# Nanobody mutations against an archaeal inosine-5'-monophosphate dehydrogenase

Target, inosine-5'-monophosphate dehydrogenase from Archaea (possibly a single domain): MSALVKDYMTRKIEVVAPDDSVLSAIELMVEHDQGSVIVIDENDKVIGIFTERDVLRHYLTNQSKFLHLKVSEVMSSPVHTVPETMKVSEALGIMNKKNVRRLPVVDNDGKMIGFVSWKELFTKVPKELL

Starting nanobody, numbered sequentially along the chain: DVQLQESGGGSVQAGGSLTLSCTASGLVSNIRTMGWYRQAPGKERELIATIIRRGLTAYKDSVQGRFIITRDNTGDNTKSTVTLQMNRLKPEDTAVYYCNTVSSGDYKRTWGQGTRVTVSS

All structures and effects described here are computed predictions, not experimental measurements.

(1) The first candidate is Arg32→Tyr + Tyr107→Arg + Arg109→Gln. In the starting nanobody, Arg32 of CDR1 hydrogen-bonds to target Ser24 and lies against Leu28. In CDR3, Tyr107 rests on target Val15 and Ile40, and Arg109 forms salt bridges with Asp19 and Asp20. Predicted affinity falls sharply, and no reliable pose emerges. Losing charge pairing while placing a charge on a nonpolar patch may be responsible.

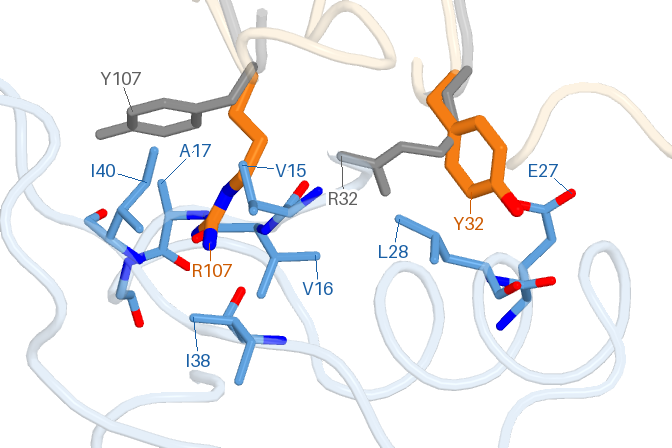
Arg32→Tyr and Tyr107→Arg (old side chains gray, new orange), overlaid on the earlier pose near target Val15, Leu28 and Ile40 (blue). In every panel, a dashed line is a polar contact in that particular model; the text follows the consensus of the predictions, so the two can differ.

(2) Gly105→Ile enlarges a CDR3 residue that only grazes target Ile13 and Glu14. The candidate scores level with the starting design, which is kept. Ile105 finds no stable contact. Elsewhere, binder Arg53 gains a backbone hydrogen bond to target Glu27 and binder Lys108 a salt bridge with target Asp44, without net benefit.

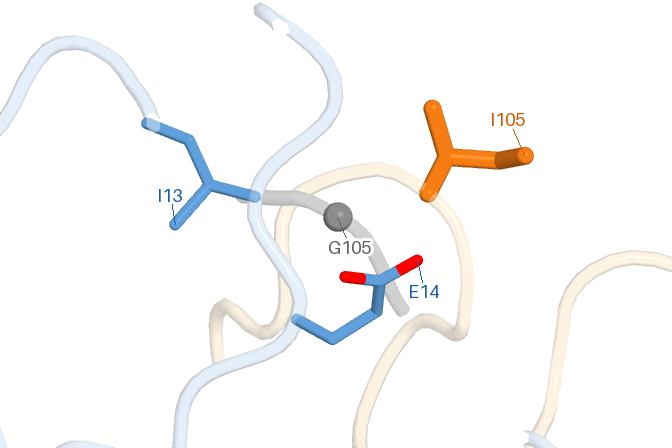
Gly105→Ile beside target Ile13 and Glu14.

(3) Leu56→Pro + Tyr59→Asp + Arg109→His alters two CDR2 residues that brush target Leu23 and His68, respectively, and the arginine paired with target Asp19 and Asp20. This candidate is expected to be a much weaker binder. Its placement is uncertain. Mostly neutral histidine is a poor substitute in a salt bridge, and proline could distort the loop, but the effects cannot be separated.

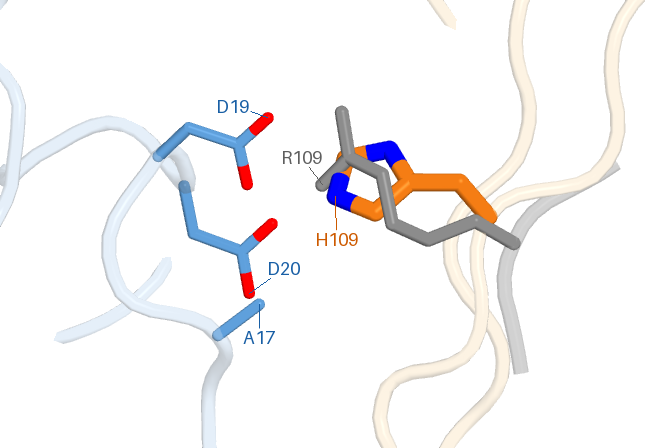
Arg109→His overlaid on the earlier pose near target Asp19 and Asp20.

(4) Arg32→Leu + Thr33→Val + Tyr107→Phe changes both CDR1 residues that hydrogen-bond to target Ser24, plus the tyrosine on target Val15 and Ile40. The candidate scores far below the starting design and has no dependable pose. All three mutations remove polar groups, and the lost bonds to Ser24 are one plausible cause.

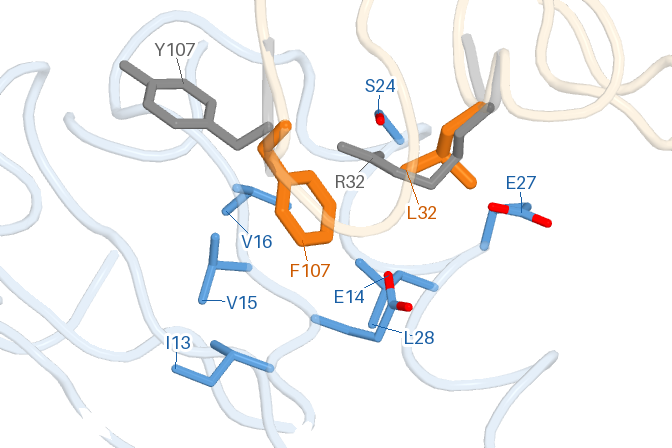
Tyr107→Phe and Arg32→Leu overlaid on the earlier pose near target Val15, Ser24 and Leu28.

(5) Gly105→Met returns to the glycine at the edge of target Ile13 and Glu14. Predicted affinity is essentially unchanged, and the mutation is not kept. Like isoleucine, methionine makes no lasting contact, suggesting that no pocket awaits a nonpolar side chain here.

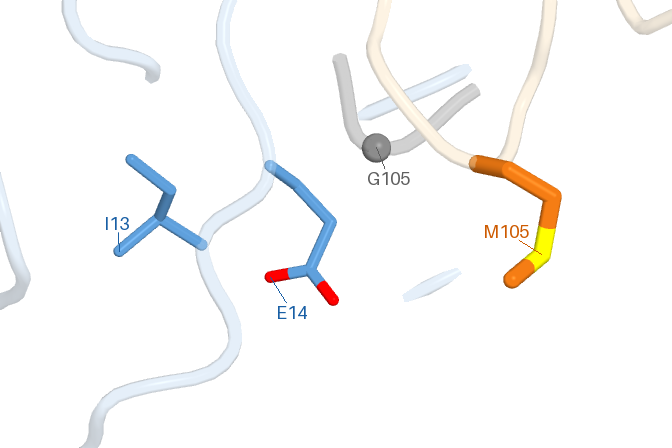
Gly105→Met beside target Ile13 and Glu14.

(6) Ile52→Tyr replaces a CDR2 residue lying against Leu23 and Glu27 on a target helix. Predicted affinity falls steeply. The model cannot place the nanobody with confidence, possibly because the ring is too large for the space beside the helix.

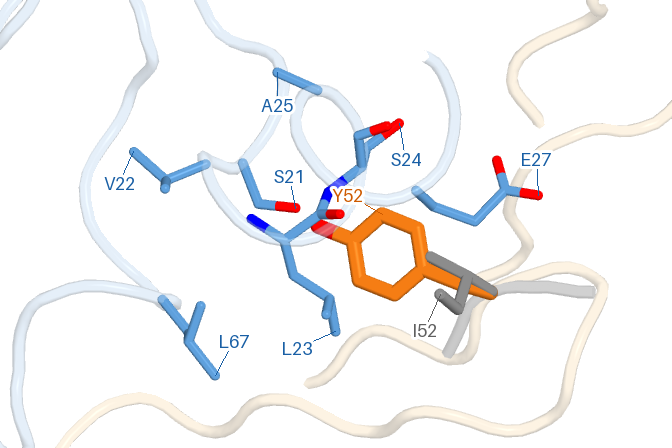
Ile52→Tyr overlaid on the earlier pose near target Leu23, Ser24 and Glu27.

(7) Tyr59→Arg acts on a residue with only marginal contact to target His68. The candidate scores far below the starting design, with no trustworthy pose. So small a contact does not explain the loss. The tyrosine may instead support the binder's neighboring Ala58 and Lys60, which both meet His68.

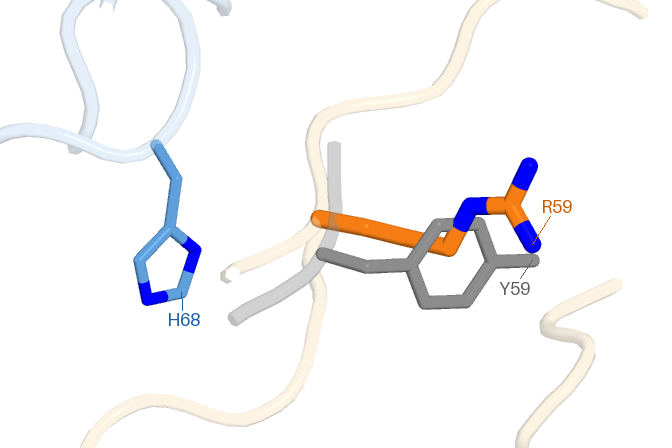
Tyr59→Arg overlaid on the earlier pose near target His68.

(8) Tyr107→Leu puts an aliphatic side chain in place of the ring on target Val15 and Ile40. The candidate is expected to be a weaker binder. Its pose is uncertain, but hydrophobicity alone seems insufficient: tyrosine's reach, flat ring or hydroxyl may matter.

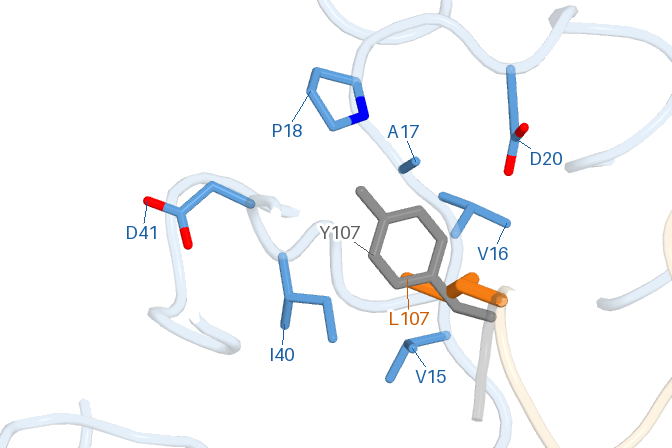
Tyr107→Leu near target Val15, Ala17 and Ile40.

(9) Thr50→Asp changes a CDR2 residue resting against target Ser21. Predicted affinity rises, making this the best design so far. Asp50 hydrogen-bonds to Ser21, and a short carboxylate is a natural acceptor for a serine hydroxyl. That bond probably accounts for the gain, which comes even though binder Arg109 loses its salt bridge with target Asp19 in this model.

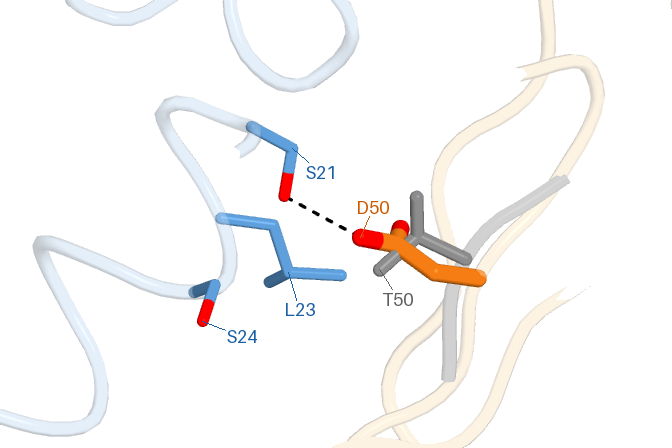
Thr50→Asp near target Ser21, Leu23 and Ser24.

(10) Ser104→Tyr, added to the Asp50 design, replaces a CDR3 residue that scarcely reaches target Glu14. The candidate scores above its parent and is carried forward. Tyr104 lies against target Glu27 and Glu31 and hydrogen-bonds to Glu27, so the longer side chain appears to reach helix surface that serine could not. Binder Arg32 also gains a salt bridge with target Asp20 while packing less against Glu27.

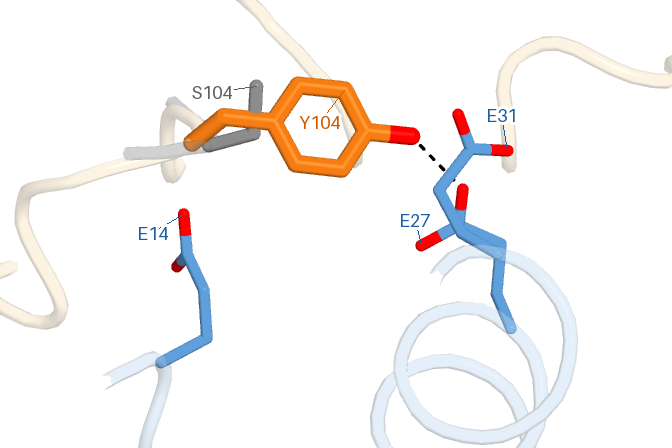
Ser104→Tyr near target Glu14, Glu27 and Glu31.

(11) Asp50→Ser + Tyr59→Lys + Gly105→Val alters the partner of target Ser21, the tyrosine beside target His68, and a glycine whose backbone now hydrogen-bonds to target Glu14. Relative to the best design so far, predicted affinity falls heavily. No reliable pose is found. Removing the carboxylate may contribute, as may a positive charge at position 59, where arginine alone was unfavorable.

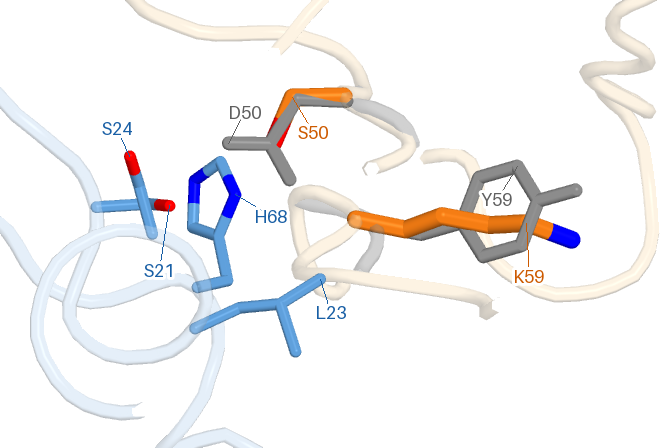
Asp50→Ser and Tyr59→Lys overlaid on the earlier pose near target Ser21 and His68.

(12) The next candidate is Arg32→Val + Gly105→His + Arg109→Ser. At this stage Arg32 pairs with target Asp20 and Glu27 and bonds to Ser24, Gly105 bonds to target Glu14, and Arg109 pairs with target Asp19 and Asp20. A much weaker binder is expected. The pose is unresolved, plausibly because both arginines are stripped from an acidic surface.

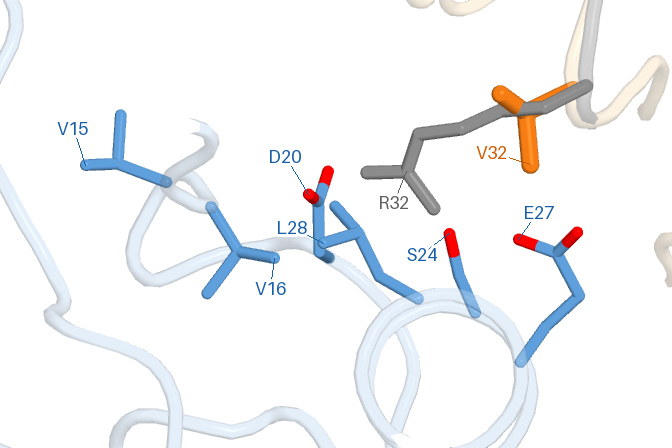
Arg32→Val overlaid on the earlier pose near target Asp20, Ser24 and Glu27.

(13) Asp50→Gln + Tyr59→Phe + Tyr107→Ile again changes the residues at target Ser21 and His68. It also replaces Tyr107, which now touches target Val15 and Ile40 and hydrogen-bonds to Asp44 and the Asp41 backbone. The candidate scores far below the best design so far. Gln50 keeps the Ser21 bond and Phe59 still grazes His68, while Ile107 packs against target Val15, Val16 and Ile40 without hydrogen bonds. Binder Lys60 and Tyr104 also lose their bonds to target His68 and Glu27, respectively. The depleted polar network is a likely cause, though no single mutation can be blamed.

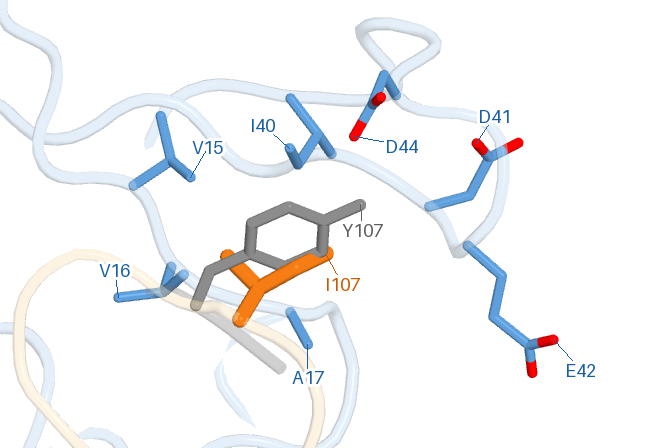
Tyr107→Ile near target Val15, Ile40, Asp41 and Asp44.

(14) Ile52→Thr + Leu56→Ile + Asp106→Arg changes the residue on target Leu23 and Glu27, one that skims Leu23, and a CDR3 aspartate with no stable contact. Predicted affinity rises, and all three mutations are carried forward. Thr52 retains its contacts, Ile56 settles against Leu23, and Arg106 lies on target Ile13 and hydrogen-bonds to the Met112 backbone. Binder Arg54 takes over from Arg32 in pairing with target Glu27, and binder Tyr104 bonds to target Glu31. Binder Tyr107 gains contact with target Ala17, while framework Tyr37 and Leu47 lose contacts with target Asp19 and Ser21, respectively. Better packing and a more positive CDR3 could both help, but their shares are unknown.

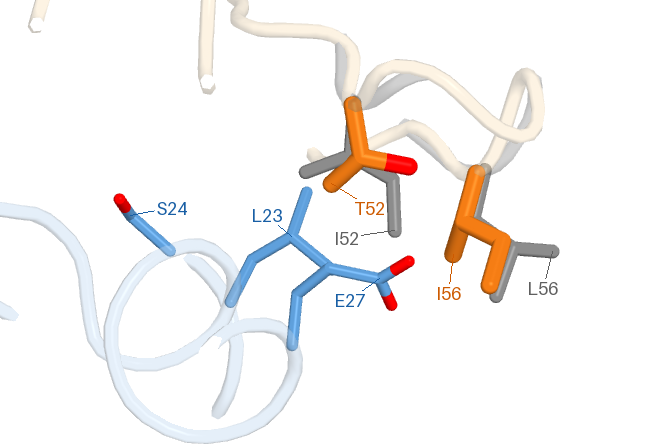
Ile52→Thr and Leu56→Ile near target Leu23, Ser24 and Glu27.

(15) Thr33→Leu + Thr52→His + Ile56→Phe enlarges three residues facing target Ser24, Leu23 and Glu27, including the threonine bonded to Ser24. The candidate is expected to bind much more weakly than the best design so far. It has no convincing pose. Crowding along the helix would fit the earlier result with Tyr52, and the lost Thr33 hydroxyl may add to it.

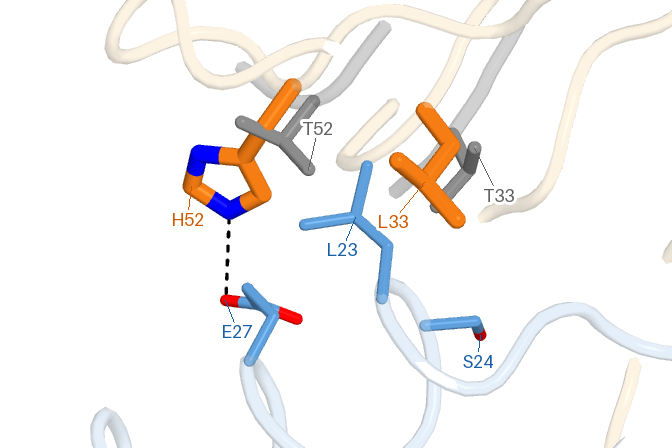
Thr52→His and Thr33→Leu overlaid on the earlier pose near target Leu23, Ser24 and Glu27.

(16) In Thr52→Asn + Tyr104→Phe + Gly105→Ser, the threonine touches target Leu23 and Glu27, the tyrosine lies on Glu14, Leu28 and Glu31 and bonds to Glu31, and the glycine bonds to Glu14. Predicted affinity holds steady, so the previous design stays. Asn52 adds a hydrogen bond to Glu27, Phe104 packs on the helix without one, and Ser105 has no stable contact. Binder Arg53 gains a salt bridge with target Glu31, and binder Arg32 and Arg54 add packing. Gains and losses may cancel.

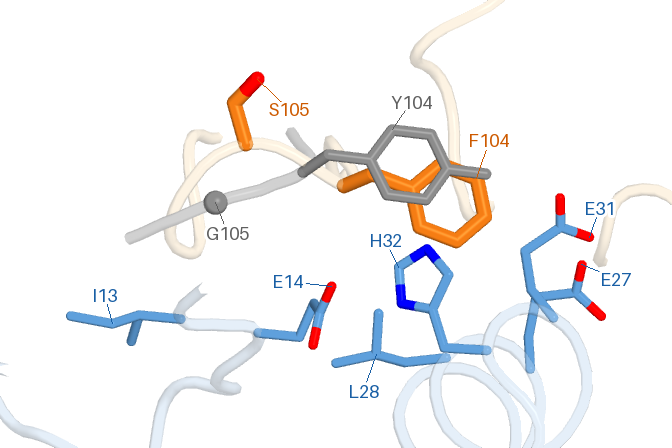
Tyr104→Phe and Gly105→Ser near target Glu14, Glu27, Leu28 and Glu31.

The best design overall is candidate 14, carrying Thr50→Asp + Ile52→Thr + Leu56→Ile + Ser104→Tyr + Asp106→Arg. Its predicted affinity is far above the starting nanobody's, and its modelled interface is moderately confident.

Final sequence: DVQLQESGGGSVQAGGSLTLSCTASGLVSNIRTMGWYRQAPGKERELIADITRRGITAYKDSVQGRFIITRDNTGDNTKSTVTLQMNRLKPEDTAVYYCNTVSYGRYKRTWGQGTRVTVSS

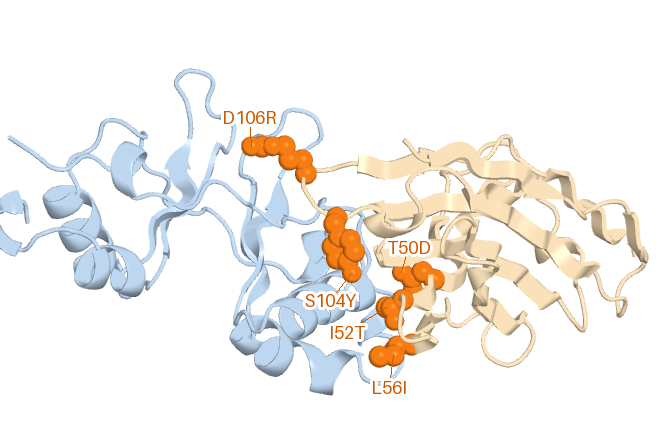
The final complex, with the target pale blue, the nanobody pale orange and side chains that differ from the start as orange spheres.

Against this target, the predictions favor positive charge facing the acidic residues: binder Arg32 and Arg109 at target Asp19 and Asp20, and binder Arg54 at target Glu27. They favor short polar partners for the serines, with binder Asp50 at target Ser21 and binder Thr33 at target Ser24. Beside target Leu23, binder position 52 suits a compact side chain and position 56 accommodates isoleucine, while binder Leu47, Ala58 and Lys60 hold target His68. In CDR3, the preference is for an aromatic ring at 104 on the target helix and tyrosine at 107, with Arg106 reaching target Ile13 and Met112.

The clearest changes to avoid, each tested alone, are a bulky ring at binder position 52, arginine at 59 and leucine at 107. Replacing Arg32, Thr33 or Arg109 also looks unfavorable, although only in combination with other mutations. Added nonpolar bulk at 105 brings no predicted gain.